The target was a bacterial DUF3467 domain-containing protein.

Target sequence: MHTAYANVCNVLGSREEITLLFGTNQAWQAGSGELAVKLSQRVVLTPYTAKRLAQMLEQGVREYEQRFGDIELS

Starting nanobody (both chains numbered sequentially): EVQLVESGGGLVQAGDSLRLSCTASGRTGSIHYTAWFRQAPGKEREFVSVIVLRFANPDYADSVRGRFSISADSAKNTVYLQMNSLKPEDTAVYYCAVGTGSGFPWIDLDDEYDHWGQGTQVTVSS

The two are predicted to dock like this:
């Protein structure tokens, strides 16, 4: 089992599959205005698994925020 | 309003490369993602590739993965589709489309894309 770091996540949908795209955005490291996303992982989920993941993530982030304060998204 | 113009289509031989451009004008700051679709004669329009213009990885249909690459130049309001190792099966009219909503792109729901270009023909001879 391999470990990958990601600070960028995106989602793509179809009737049969929900796809998660993970990578790293390195533009802020260089100080430029250009996006430099390095693709690391593509994970394809059934809609059922995507729903379970959404529920687990929502609960987990809620608990994180309760302990450590709200996460501000920009 | 957003307007899209595709360019770069043409007639090529199998194995050749071609680069398509999709240049946006108007309210381009509202564009969230840009996708390429294609439609061969007598066939339904199909997804080719998508890029979310901010913090996202590109993605591709399985039939083009490893051969096509999508990229964006935000300074020129242009998204590119580099098409390598072209096959006769890639012959189609290629359309770019954009979504301005906050959700994620859908590859099989055409009405989720708010604006479409007029298309550019790509013909690959064997």

All structures and binding effects were computational predictions, and none was measured experimentally.

Candidate 1 combined R54Y and W106Q, and the predicted effect on binding was unfavorable. In the starting binder, Arg54 only grazed target Leu35, while Trp106 in CDR3 rested on target Gly13 and Ser14. Glutamine offers less flat packing surface, but the candidate could not be placed reliably, leaving the cause open.

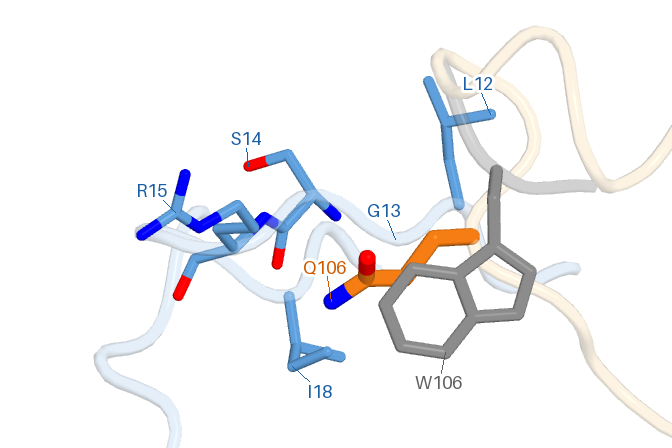
W106Q laid onto the earlier pose near target Gly13 and Ser14, with the old side chain gray, the new one orange and target residues blue. Only one of the repeated predictions is pictured each time, with dashes for its possible hydrogen bonds; some don't hold up in repeat predictions, and the text doesn't count them.

In candidate 2, R54Y, D59Y and F104L lowered predicted binding. Binder Asp59 had formed a salt bridge with target Arg42, and binder Phe104 had covered target Val11, Leu12 and Gly13. The substitutions removed that acidic charge and that ring, although an uncertain binding geometry prevented any assignment of the loss.

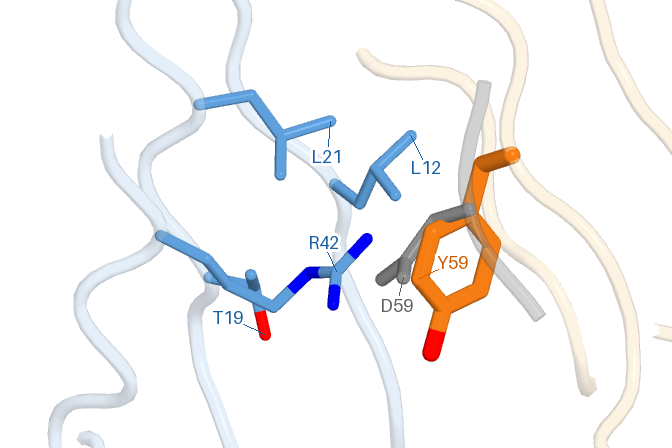
D59Y with target Leu12, Thr19, Leu21 and Arg42.

Relative to the running best, candidate 3, carrying T34V and W106F, was predicted to bind worse. Binder Thr34 in CDR1 had made no stable target contact. Phenylalanine kept position 106 aromatic but smaller, and without a dependable model of the complex, neither change could be singled out.

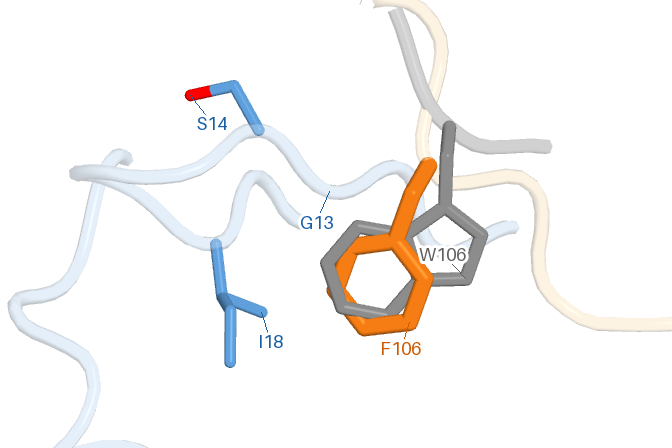
W106F with target Gly13, Ser14 and Ile18.

Under R54Y, N57Y and D108T in candidate 4, predicted binding was impaired. Binder Asn57 had lain against target Leu21 and Leu39, and binder Asp108 had hydrogen-bonded to the backbone of target Arg15. Threonine may have been a poorer acceptor there, but the new contacts could not be resolved.

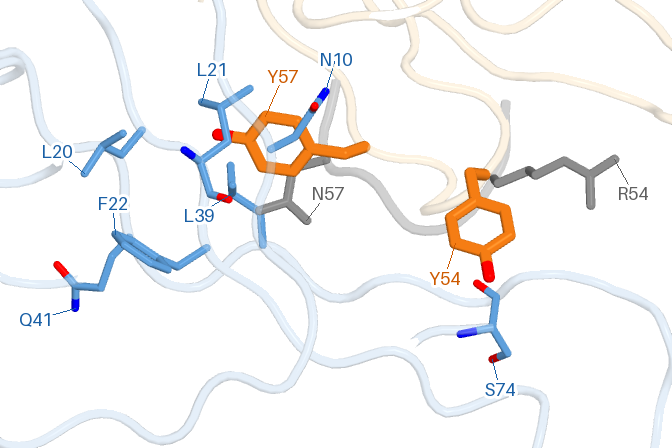
N57Y and R54Y laid onto the earlier pose, with target residues including Asn10, Leu21 and Leu39.

Candidate 5 tested P105G alone, and the computed call was unfavorable. Binder Pro105 had packed against target Leu12 and made a backbone hydrogen bond with target Gly13. No trustworthy pose emerged; glycine may have left this part of CDR3 too flexible to hold that pairing.

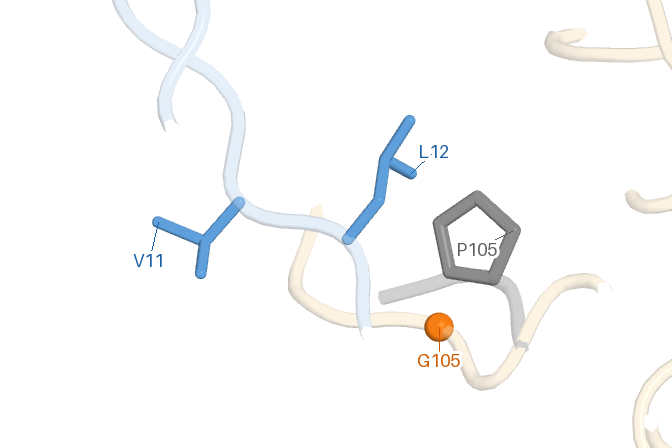
P105G with target Val11 and Leu12.

In candidate 6, F55I, P105I and W106R sharply lowered predicted binding. Binder Phe55 in CDR2 had touched target Val8. The candidate gave up aromatic rings in both CDR2 and CDR3 along with the proline, and its placement was too uncertain to show which mattered.

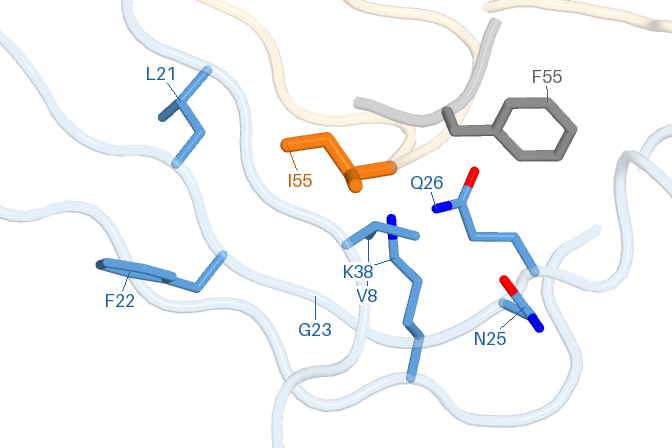
F55I with target residues including Val8, Leu21 and Phe22.

Compared with the running best, I107T in candidate 7 was expected to bind about the same. Threonine lost the packing of binder Ile107 on target Leu12 and Ser14, but kept the backbone pairing with target Gly13 and added a hydrogen bond to that backbone. The polar gain may have offset the lost packing. The starting design remained the running best.

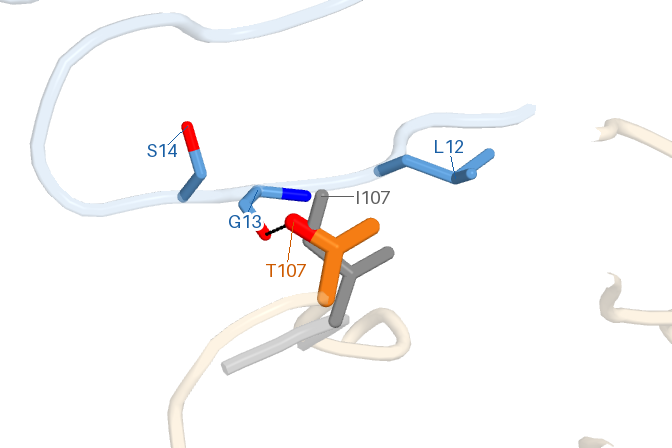
I107T with target Leu12, Gly13 and Ser14.

With F55W, G99S and P105I in candidate 8, predicted binding improved, and all three were carried forward. Where binder Phe55 had reached only target Val8, tryptophan also spread over Cys9, Asn10, Leu21, Phe22, Val37 and Leu39. This largely hydrophobic patch plausibly suited the broader ring, though its contribution was not isolated. Binder Ser99 made no lasting contact, and Ile105 kept the backbone bond to target Gly13.

The pose also shifted. Binder Tyr33 gained a hydrogen bond to target Asn10, and binder Arg54 engaged target Asn25 and Val37, while binder Asp59 left target Leu12 and Leu21.

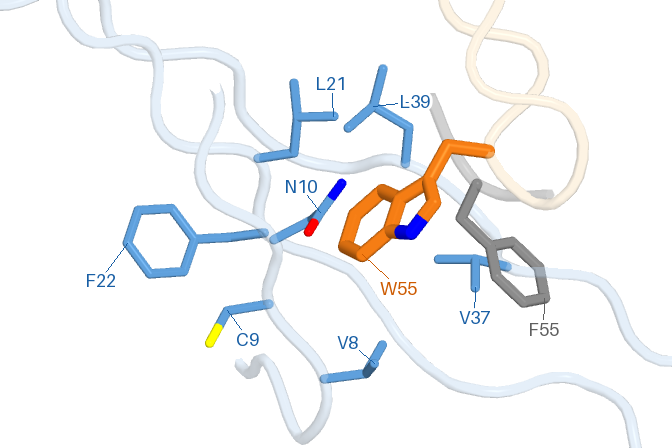
F55W, with the old binder laid onto the new pose, near target Val8, Leu21, Phe22, Val37 and Leu39.

Candidate 9 introduced N57Y, which was predicted to be favorable and joined the running best. In the shifted pose, binder Asn57 had touched target Leu21 and hydrogen-bonded to target Arg42. Tyrosine kept both interactions and also packed against the arginine, probably because it pairs a ring with a polar group. The same substitution had been part of candidate 4, but with different companions and on the starting design.

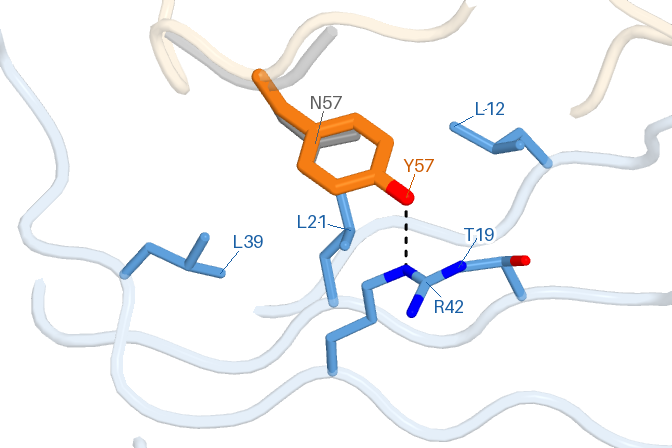
N57Y with target residues including Leu21, Leu39 and Arg42.

In candidate 10, Y33N, W55F and F104L greatly reduced predicted binding. Binder Asn33 lost the hydrogen bond to target Asn10, and binder Leu104 no longer reached target Gly13. Binder Phe55 kept the tryptophan's contacts except target Gly23, suggesting that much of the damage lay elsewhere. Binder Asp108 also released the backbone of target Arg15.

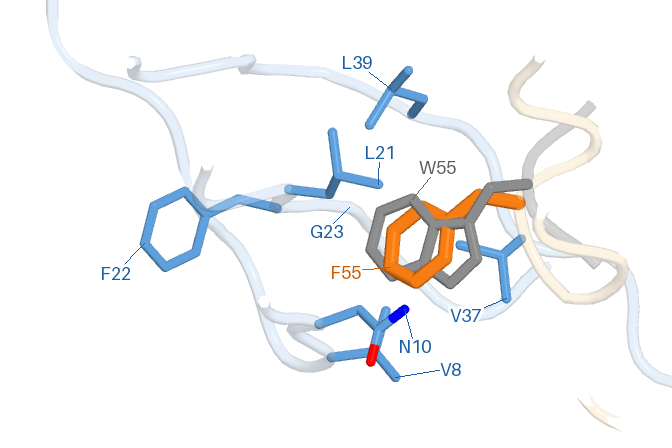
W55F with target residues including Val8, Leu21, Phe22 and Gly23.

Against the running best, Y33F and F104I in candidate 11 were predicted to bind far worse. Lacking the hydroxyl, binder Phe33 touched target Leu12 instead of bonding to Asn10. Binder Ile104 retained only target Val11, and the hydrogen bonds to target Arg42 and Arg15 disappeared. Keeping both positions hydrophobic was apparently insufficient.

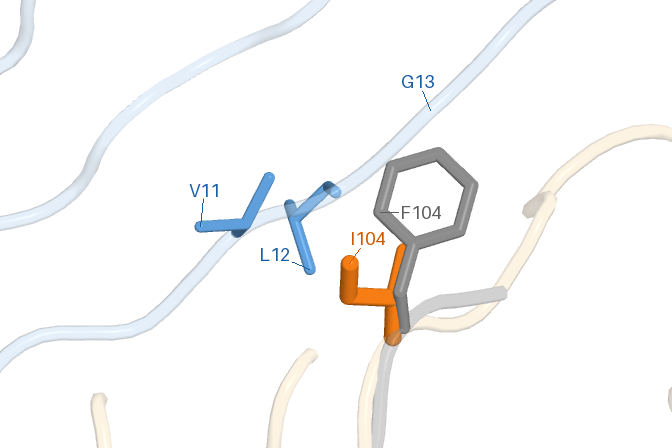
F104I with target Val11, Leu12 and Gly13.

Under F104R alone, in candidate 12, predicted binding was severely impaired. Arginine made no persistent contact where the ring had covered target Val11 to Gly13. As in the previous two candidates, binder Ile107 left target Ser14 and binder Asp108 left target Arg15; the Tyr33 bond to target Asn10 also broke. Binder Phe104 therefore seemed to seat the surrounding loop.

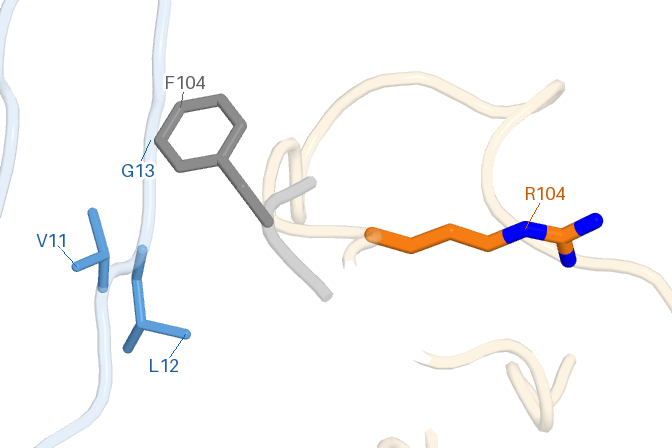
F104R with target Val11, Leu12 and Gly13.

Candidate 13 paired R54K with I107F, and the modelled effect was unfavorable. Binder Arg54 had packed on target Val37, which lysine merely brushed. Binder Phe107 kept the isoleucine's contacts and added packing on target Gly13, yet neighboring Asp108 lost its bond to target Arg15. Either looser CDR2 packing or a crowded CDR3 could have been responsible.

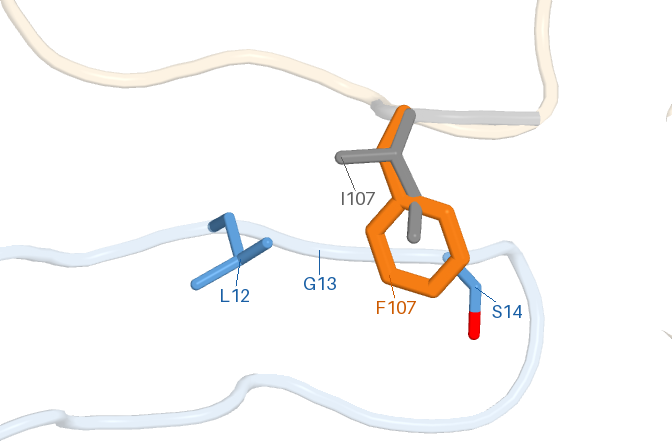
I107F with target Leu12, Gly13 and Ser14.

In candidate 14, Y33E, Y57R and I105V strongly lowered predicted binding. Binder Glu33 did not keep the bond to target Asn10. Binder Arg57 lost the Leu21 packing and Arg42 hydrogen bond on the target, and placed a positive charge beside that arginine, a likely source of repulsion. Binder Val105 preserved the backbone pairing with target Gly13.

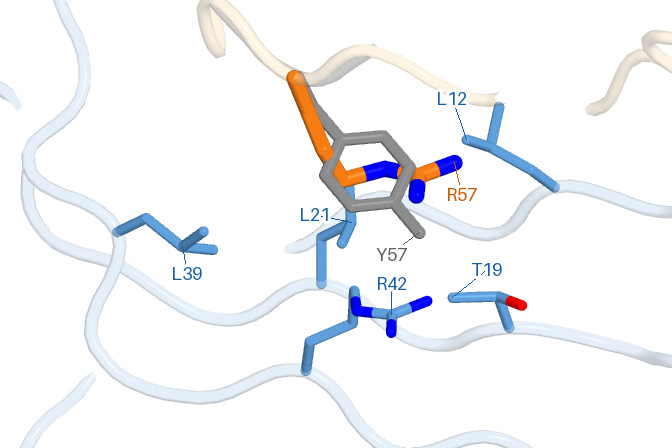
Y57R with target residues including Leu21 and Arg42.

Relative to the running best, D108E and D110P in candidate 15 were predicted to bind better, and both were retained. Binder Glu108 kept the aspartate's contacts with target Ser14 and the Arg15 backbone, and added a hydrogen bond to Ser14, perhaps through its longer reach. Binder Trp106 gained packing on target Glu17. Position 110 stayed clear of the target, though proline could have contributed by stiffening the loop.

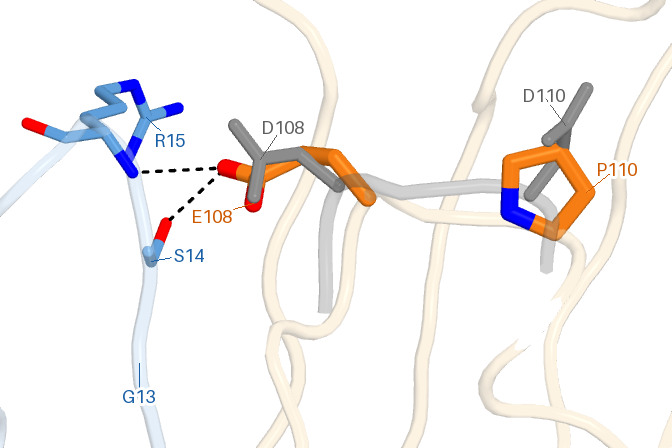
D108E and D110P with target Gly13, Ser14 and Arg15.

With Y33L, D59Q and F104L in candidate 16, predicted binding was heavily impaired. Binder Leu33 lost the bond to target Asn10 and only skimmed Leu12, while binder Leu104 gave up target Gly13 and Ile18. Binder Asp59 had been marginal in this pose, and glutamine made no stable contact. A salt bridge between binder Asp62 and target Arg15 was also lost.

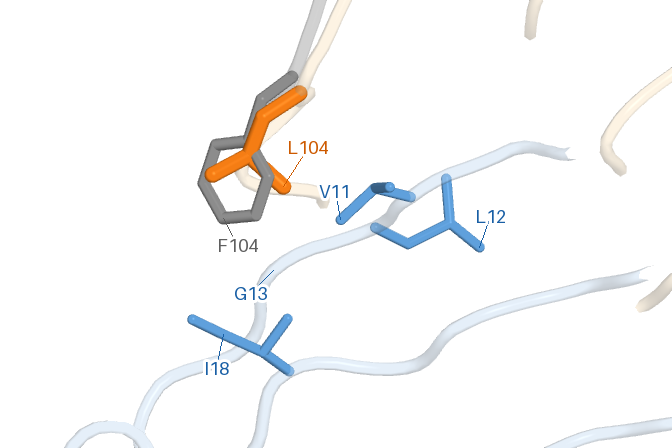
F104L with target Val11, Leu12, Gly13 and Ile18.

Candidate 17 carried Y33R, I107V and E108L, and the computed call was strongly unfavorable. Binder Val107 reproduced the isoleucine's contacts. Binder Arg33, however, lost target Asn10 and Leu12, and binder Leu108 packed on target Ser14 and Arg15 without hydrogen-bonding to either. The loss of polar anchors was the likelier cause.

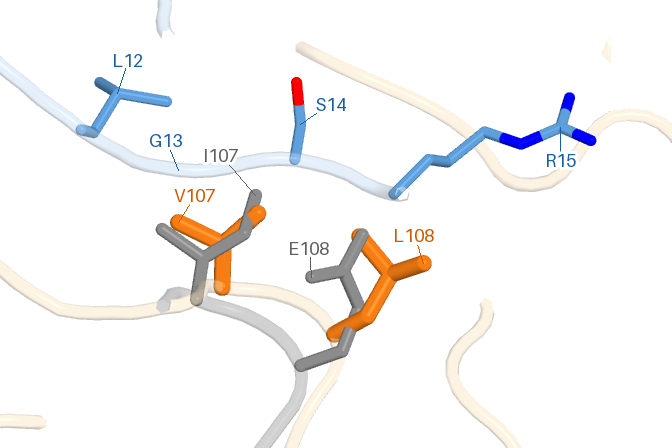
I107V and E108L with target Leu12, Gly13, Ser14 and Arg15.

In candidate 18, I107Y alone greatly lowered predicted binding. Tyrosine kept the isoleucine's contacts, added packing on target Gly13 and hydrogen-bonded to target Ser14, so the local contacts did not explain the result. Elsewhere, binder His32 lost target Asn10, Tyr33 lost target Leu12 and Trp106 lost target Glu16, suggesting that the bulkier ring disturbed the wider fit.

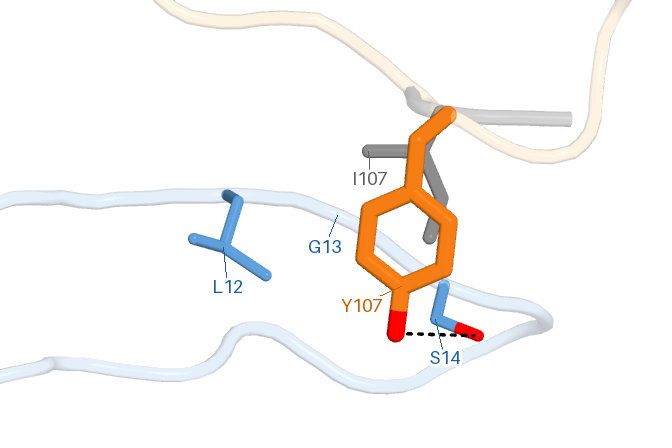
I107Y with target Leu12, Gly13 and Ser14.

The overall best was candidate 15, which differed from the start by F55W, N57Y, G99S, P105I, D108E and D110P. It was predicted to bind far better than the starting design, with moderate confidence in the modelled interface.

Final sequence: EVQLVESGGGLVQAGDSLRLSCTASGRTGSIHYTAWFRQAPGKEREFVSVIVLRWAYPDYADSVRGRFSISADSAKNTVYLQMNSLKPEDTAVYYCAVSTGSGFIWIELPDEYDHWGQGTQVTVSS

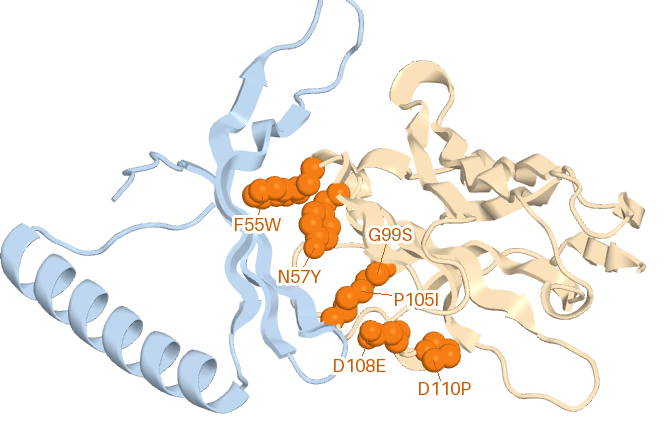
The final complex, with the target pale blue, the binder pale orange and side chains that differ from the start as orange spheres.

The predictions favored a binder that gripped this target with both CDR2 and CDR3. In CDR2, they favored a broad aromatic at position 55 over the target patch around Val8, Leu21, Phe22, Val37 and Leu39, and tyrosine at 57 against target Leu21 and Arg42. In CDR3, they favored phenylalanine at 104 over target Val11 to Gly13, backbone pairing from 105 and 107 to target Gly13, a compact side chain at 107, and an acidic hydrogen-bond acceptor at 108 for target Ser14 and the Arg15 backbone. Binder Tyr33, bonded to target Asn10, also appeared worth keeping, as did Arg54 and Trp106, although none was substituted alone.

The clearest choices to avoid were glycine at binder position 105, arginine at 104 and tyrosine at 107. Combined substitutions also argued against aliphatic residues at 104, loss of the hydrogen bonds at 33 and 108, and a positive charge facing target Arg42.